Biochemist: How does a small protein grip a surface where aromatic and methionine side chains lie beside charged ones? That is the problem posed by this site on the SOUL heme-binding protein from Rhodospira.

Target: MAGSQILGDRSGTEEPAYTVQARLGEAMEIRRYGERVAVETDMGDGGGRPFMRLYDYITGANTGTRKIAMTVPVAMEPEEGATIAMTTPVEMANKPGQARFIRFMLPADYTIDTAPQPTNPRVRLVALPAQDVAVRRFSGWRSTPSERRNTRILRDRLAHSDWRASGPPVTWVYDPIWTVPFLRRNEIAIPVDRASAANDAADAGAKVSAGQ

Starting minibinder: QIPLDIYIDKNGVVTIQLGDVTVIFDPNDRKLTKEQKREIRKFIKLAKENVDKDLEIVVYYYGDGDDPKKVPKDSFDEVDLFLILKRLDALLQ

Co-folded model of the target and the binder:
């Protein structure tokens, strides 16, 4: 059966695996992501340049490294660049006052040690630890006002939950522009930690302290 | 700005125009002709050559009618260009 990209069908495009830890209400949940490798670049030069750098990376602007015996002399030959399968979502950091970036995850079969090294010095590989993330999904055309509103909604809901933000919000973008608006998947993602974990540790410490 | 025009017809067929390059494909069709792949490669090359210029993405939808409806300009940006390139590259294999 053929998938439909206009109807928001994303079969055939990998996204990072996760498990749902909690539901926070309408279109909001806590996801647990495992360790991942991401590729990112800064957005400081603006326009299409950051996006093109990442596109170039996944289409060949990279080189593998060969493990070479620790003997001397050692010859290193760069491997030709690899074509890397694209994944979703594309992640954009939008925190004011910090370096802005665009990022996406490499396919799950890459590790920080096996991923081809970027040839462009503005492109970096990043190992991301396992992380709980609060997510709010919204549809329609993505815009700065819609991102701000959905971020506010998610933050307000987190303030009344057992979870607390541990990092800045990012926007996750999944669909090409030809996906019909009501089927588009856009997400606000905020890294979180469970607030009660710190309290549980403090409670355990208080019992020990009382005993000396 | 250089316009990148995208038309989505009532059957979901996509037409992408940039400069003198036109790509026409059905995103639900997993197989592309050799000619379609060649035009996609031309589009990608042209988009790369114009990365230092602001590309103006203009989208037209033909919903249930034959009259195109222009999508508001502030509904998309350079992230959408990247997603276009990413999806087209996946179609090339």
């Amino acid at each position: 059966m053929a998938g439909s990209q206009i109807l928001g069908d994303r079969s055939g495009t990998e996204e990072p695996a996760y498990t749902v830890q909690a539901r926070l209400g309408e279109a909001m949940e806590i996801r647990r992501y495992g360790e991942r490798v991401a590729v990112e670049t800064d957005m400081g030069d603006g326009g299409g340049r950051p996006f093109m750098r990442l596109y170039d990376y996944i289409t060949g602007a990279n080189t593998g490294t060969r493990k070479i015996a620790m003997t001397v002399p050692v010859a290193m030959e760069p491997e030709e660049g690899a074509t890397i399968a694209m994944t979703t979502p594309v992640e954009m950091a939008n925190k004011p006052g910090q370096a802005r970036f665009i990022r996406f995850m490499l396919p799950a079969d890459y590790t920080i040690d096996t991923a081809p090294q970027p040839t462009n010095p503005r492109v970096r590989l990043v190992a991301l630890p396992a992380q709980d993330v609060a997510v709010r999904r919204f549809s329609g055309w993505r815009s700065t006002p819609s991102e701000r509103r959905n971020t506010r909604i998610l933050r307000d809901r987190l303030a009344h939950s057992d979870w607390r933000a541990s990092g800045p919000p990012v926007t996750w973008v999944y669909d090409p522009i030809w996906t019909v608006p009501f089927l588009r998947r856009n997400e606000i993602a905020i890294p979180v930690d469970r607030a009660s974990a710190a309290n549980d540790a403090a409670d355990a410490g208080a019992k020990v302290s009382a005993g000396q | 700005q250089i316009p990148l025009d995208i038309y989505i017809d009532k059957n979901g067929v996509v037409t992408i125009q940039l400069g003198d390059v036109t790509v026409i494909f059905d995103p639900n069709d997993r197989k592309l002709t050799k000619e379609q792949k060649r035009e996609i490669r031309k589009f990608i090359k042209l988009a790369k050559e114009n990365v230092d210029k602001d590309l103006e993405i203009v989208v037209y939808y033909y919903g249930d009618g034959d009259d195109p409806k222009k999508v508001p300009k502030d509904s998309f940006d350079e992230v959408d260009l990247f997603l276009i390139l990413k999806r087209l590259d996946a179609l090339l294999q």

Structural biologist: The binder lays its second helix against the target's F51, Y55 and V90, while its strands meet the target's loop at I177 and W178. Its acidic residues pair with target arginines. All structures and binding effects here are model predictions, and experiments might show otherwise.

Biochemist: What happens with P27Q and V79W together?

Structural biologist: The predicted effect is negative. In a binder loop, glutamine keeps proline's contact with target W178 but loses target I6. On the second helix, tryptophan trades target V173 for M43, and binder D80 loses its salt bridge to target R184. The bulky ring may fit poorly, though either mutation could be responsible.

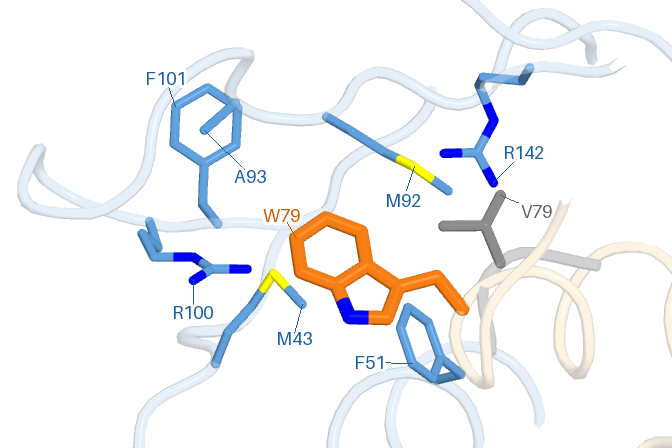
V79W near target M43, F51 and M92, with the old side chain gray, the new one orange and target residues blue. These views use one predicted model apiece and draw its polar contacts as dashes; only those that persist from model to model count as bonds in the text.

Biochemist: And R87H with D89P, late in the second helix?

Structural biologist: This pair also has a negative predicted effect. Histidine retains arginine's contacts with target P176 and W178. Proline still touches target Y55 but cannot make aspartate's hydrogen bond to it, and the bridge to target R184 goes too. I suspect the proline, which also tends to disrupt helices.

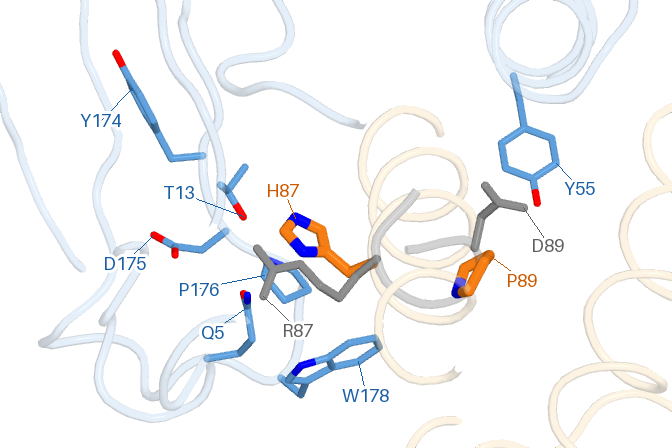
R87H and D89P with target Y55, P176 and W178.

Biochemist: What about D74Q in a loop, plus L88D on the second helix?

Structural biologist: The predicted effect is strongly negative, and the mutant cannot be placed reliably on the target. Originally D74 only grazes target R142 and S143, and L88 grazes W178, so the contacts explain little. Replacing leucine with a charge might destabilize the binder itself.

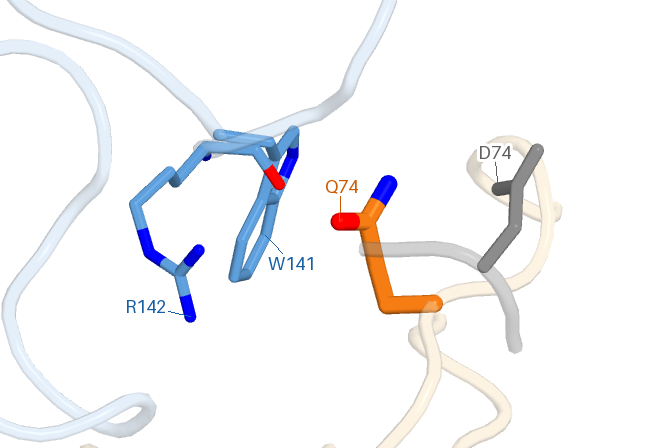
D74Q near target W141 and R142.

Biochemist: Suppose R87H is paired with E78D.

Structural biologist: Then the predicted effect is positive, and this mutant becomes the parent. The shorter acid, early in the second helix, keeps target G47, G48 and F51. Histidine adds target M86 to P176 and W178, and binder F76 gains target W141. The fit may be snugger, but neither mutation can take sole credit.

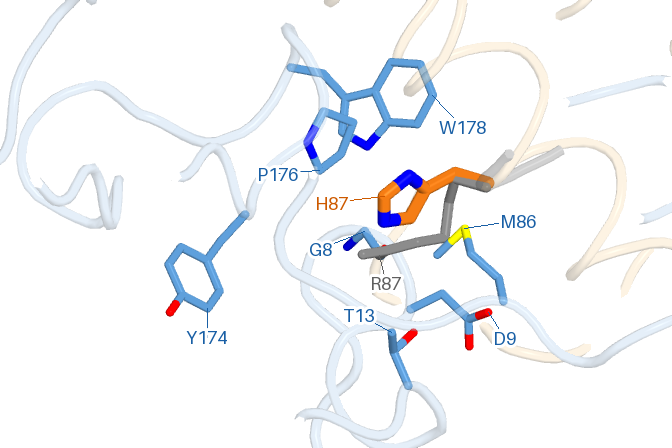
R87H among target M86, P176 and W178.

Biochemist: Does Y61F, on the fourth strand, change anything?

Structural biologist: Its predicted effect is neutral, so the parent stays. Tyrosine touches target P181, whereas phenylalanine has no lasting partner. That contact apparently contributes little.

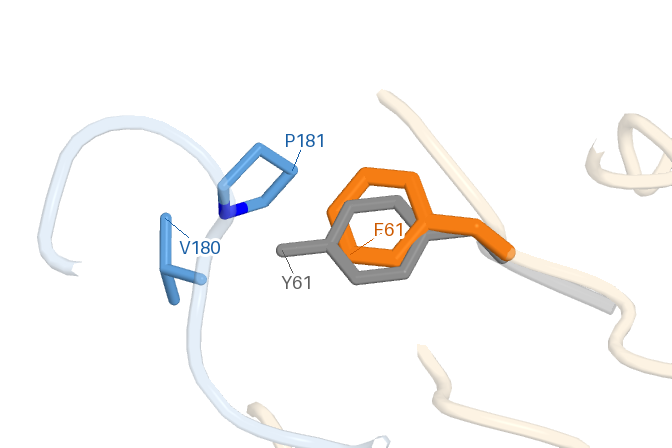
Y61F beside target V180 and P181.

Biochemist: How about K48R on the first helix, with V79A?

Structural biologist: Neutral again in the prediction. Arginine preserves lysine's contact with target M52 and its salt bridge to D56. Alanine gives up target F51 but touches V173, keeping V90 and M92. Binder D54 also gains a salt bridge to target R49, so gains and losses may cancel.

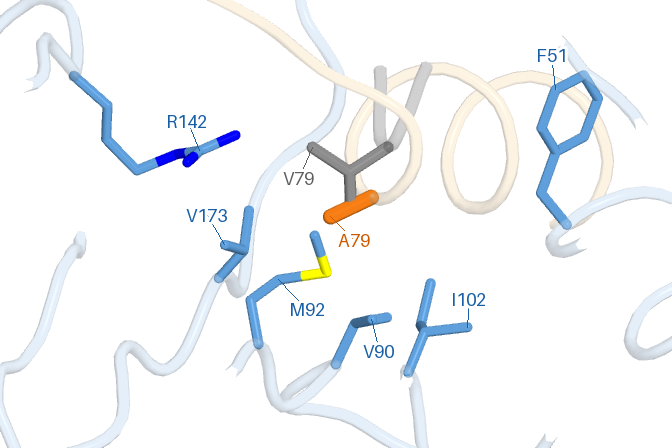
V79A among target F51, V90, M92 and V173.

Biochemist: And R30K in a loop, together with H87F?

Structural biologist: The predicted effect is negligible. Lysine drops arginine's faint contact with target S11. Phenylalanine keeps target W178 but loses M86 and P176, which suggests that histidine's extra contacts are dispensable.

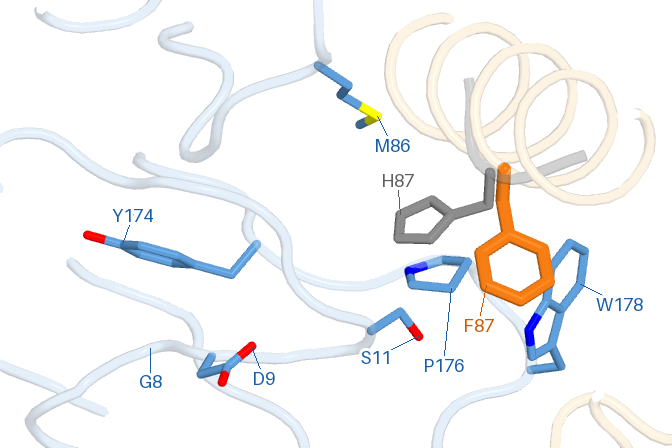
H87F near target M86, P176 and W178.

Biochemist: What does V71I do?

Structural biologist: It is predicted to be neutral. Both side chains rest against target W141 from a binder loop, and the extra carbon finds no new partner.

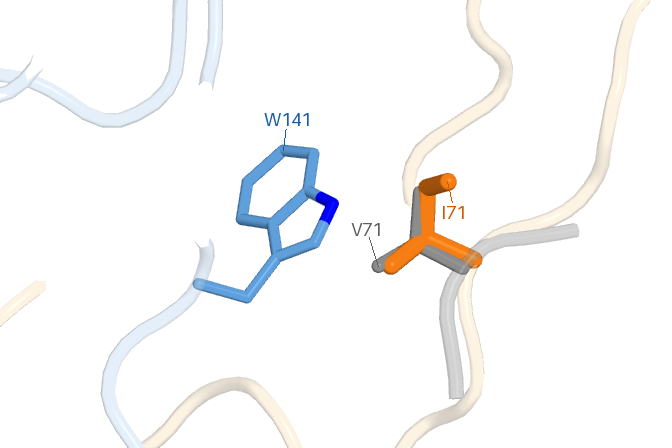
V71I beside target W141.

Biochemist: What about K86A, on the second helix?

Structural biologist: Here the predicted effect is positive, making this the new parent. Alanine keeps the contact with target M86 and gives up lysine's hydrogen bond to the backbone of target T87, while binder F82 now reaches target I58. Plausibly, holding a charge beside this greasy patch costs more than the hydrogen bond repays. Alanine also favors a helix.

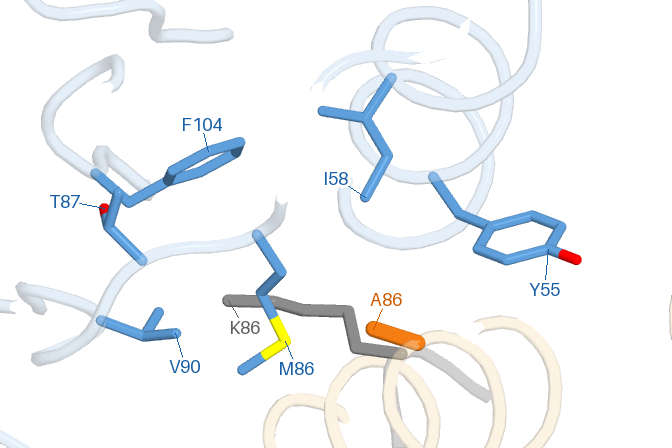
K86A near target I58, M86 and T87.

Biochemist: And if that position grows, with A86W?

Structural biologist: The predicted effect is neutral, and alanine stays. Tryptophan reaches beyond target M86 to I58, A85 and F104 and hydrogen-bonds to the target's I84 backbone, but binder F82 loses target I58. There is room for bulk, so lysine's drawback was probably not its size.

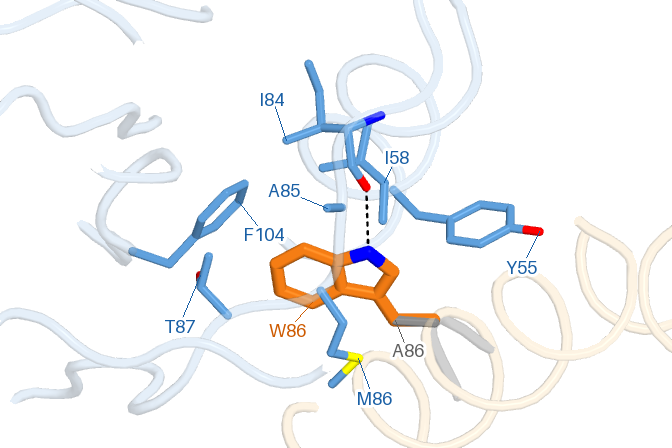
A86W among target I58, I84, A85, M86 and F104.

Biochemist: What comes of L83D and L85F, on the same helix?

Structural biologist: A large negative predicted effect. Phenylalanine keeps leucine's partners, target M52 and Y55. At binder position 83, leucine sits against target V90, whereas aspartate only skims it and its neighbors, including the acidic D175. Burying a carboxylate near another is the likelier culprit, though the mutations are not separated.

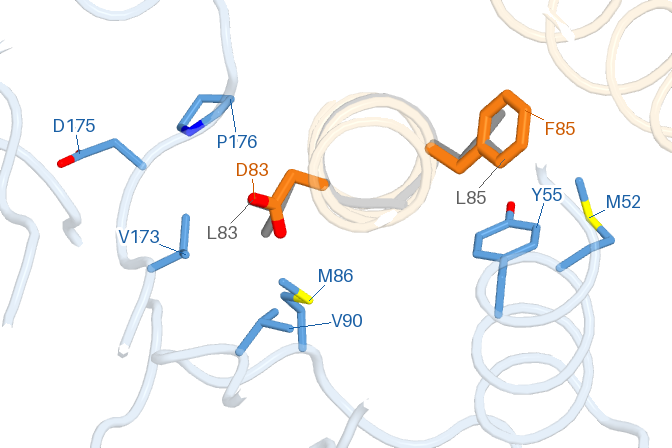
L83D and L85F with target M52, Y55, V90 and D175.

Biochemist: And V14D on the second strand, with A86E?

Structural biologist: Its predicted effect is sharply negative as well. Aspartate loses valine's contact with target W178, and binder F25 and P27 lose that ring too, although binder V13 and I16 pick it up. Glutamate still touches target M86 but returns a charge to that patch. Either acid could be unwelcome in such nonpolar surroundings.

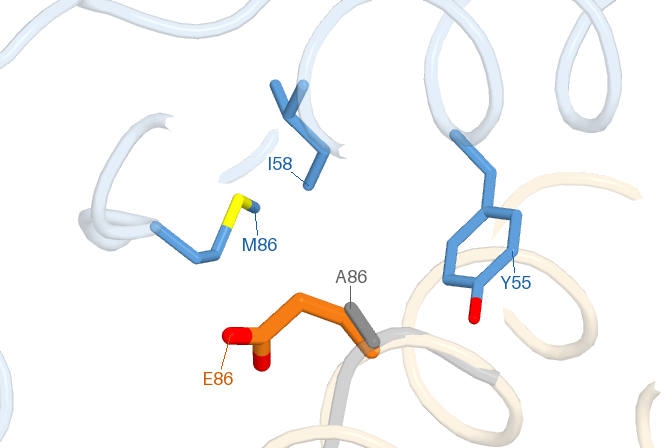
A86E near target Y55, I58 and M86.

Biochemist: How does D74G fare with H87S?

Structural biologist: The predicted effect is roughly nil. Glycine, like aspartate, only brushes target R142. Serine keeps target W178 while losing M86 and P176. Neither position seems to demand its present side chain.

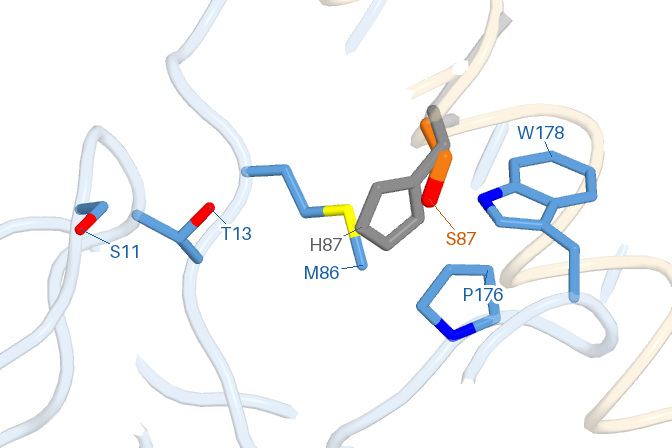
H87S near target M86, P176 and W178.

Biochemist: What about N28D in a loop and F82L on the second helix?

Structural biologist: Together their predicted effect is positive, and both carry into the new parent. Asparagine has no stable contact in the preceding parent, whereas aspartate hydrogen-bonds to target S4 and the backbone of Q5, as asparagine does in the starting design. Leucine keeps target F51, Y55, V90 and F104 but releases L54 and I58. The gain could reflect an anchored loop, an easier fit for leucine, or both.

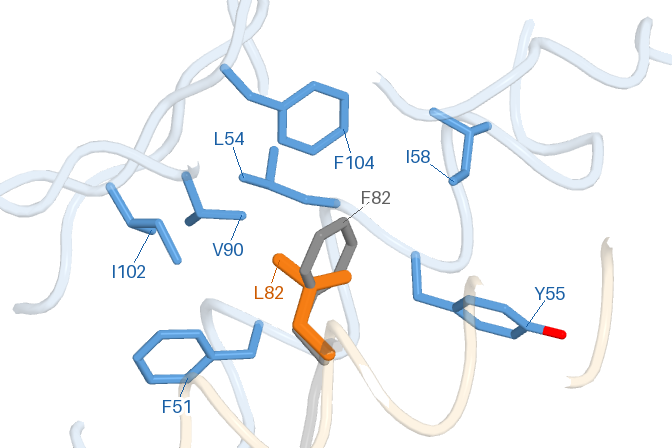
F82L among target F51, L54, Y55, I58, V90 and F104.

Biochemist: And Y61I with L82M?

Structural biologist: For that mutant the predicted effect is negative. Isoleucine touches target W141 in place of tyrosine's current partner, V180. Methionine keeps target F51 and F104 and adds L54, but loses Y55 and V90. A flexible chain may fill this pocket less well than branched leucine, although the strand mutation could contribute.

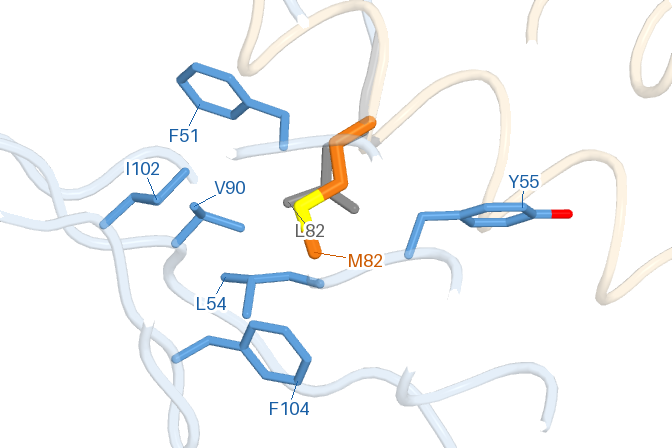
L82M among target F51, L54, Y55, V90 and F104.

Biochemist: What does L81N do on the second helix?

Structural biologist: It has a strongly negative predicted effect. Leucine scarcely meets target M52, and asparagine scarcely meets target I177. Yet the neighbors shift: binder D78 loses target F51, D80 loses I177, and L82 loses Y55. I infer that leucine helps position the helix, which a polar residue with weak helix preference does poorly.

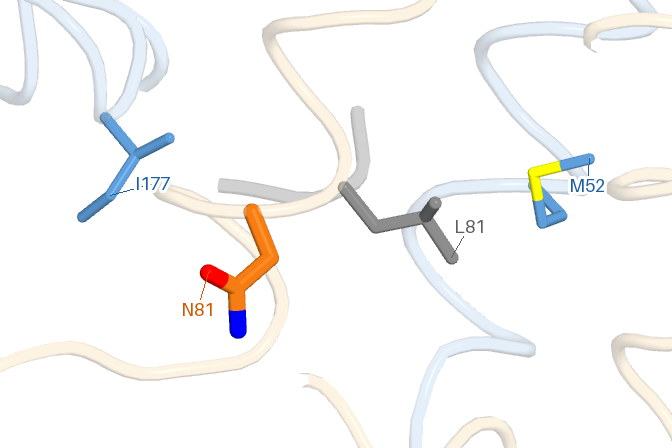
L81N with target M52 and I177.

Biochemist: And V13I, on the second strand?

Structural biologist: The predicted effect is neutral, leaving the parent unchanged. Neither side chain holds a steady contact with the target, so this conservative swap has little to alter.

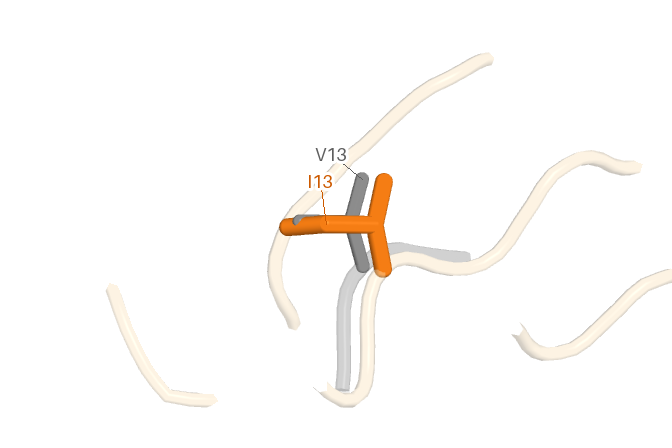
V13I, with no target residue close enough to be drawn.

Biochemist: Which design comes out best overall?

Structural biologist: The one carrying N28D, E78D, F82L, K86A and H87 from the R87H mutation. It is predicted to be far better than the start, with a confidently modelled interface.

Final binder: QIPLDIYIDKNGVVTIQLGDVTVIFDPDDRKLTKEQKREIRKFIKLAKENVDKDLEIVVYYYGDGDDPKKVPKDSFDDVDLLLILAHLDALLQ

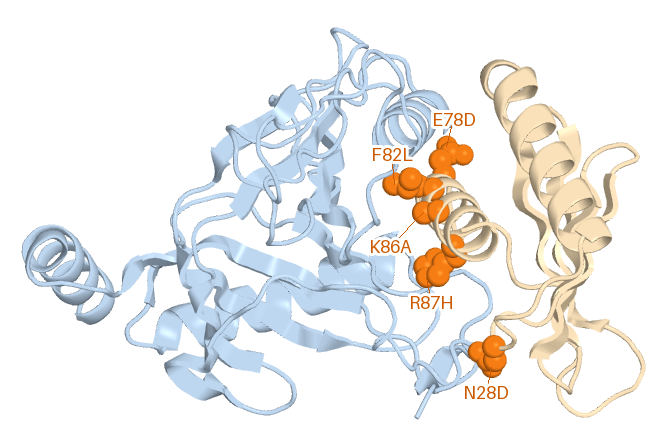
The final complex, with the target pale blue, the binder pale orange and side chains that differ from the start as orange spheres.

Biochemist: So what does this target want from a binder?

Structural biologist: The predictions favor a nonpolar face on the second helix: modestly sized V79, L82 and L83 against the target's F51, V90 and V173 patch, and L85 against target M52 and Y55. Binder position 86 does best uncharged, whether small or large, and L81 appears to support the helix. Binder I6, I8, V14, F25 and I84 supply a hydrophobic cradle for target I177 and W178.

Around that core, the favored design places polar groups beside partners: binder D77 and D80 with target R142, D52 with R49, K48 with D56, D89 with Y55, and D28 with S4. Binder positions 71 and 87 tolerate the substitutions made in neutral mutants. The predictions disfavor asparagine at binder position 81 and, less certainly because they come in paired mutations, acids at 14, 83, 86 or 88, tryptophan at 79, methionine at 82 and proline at 89.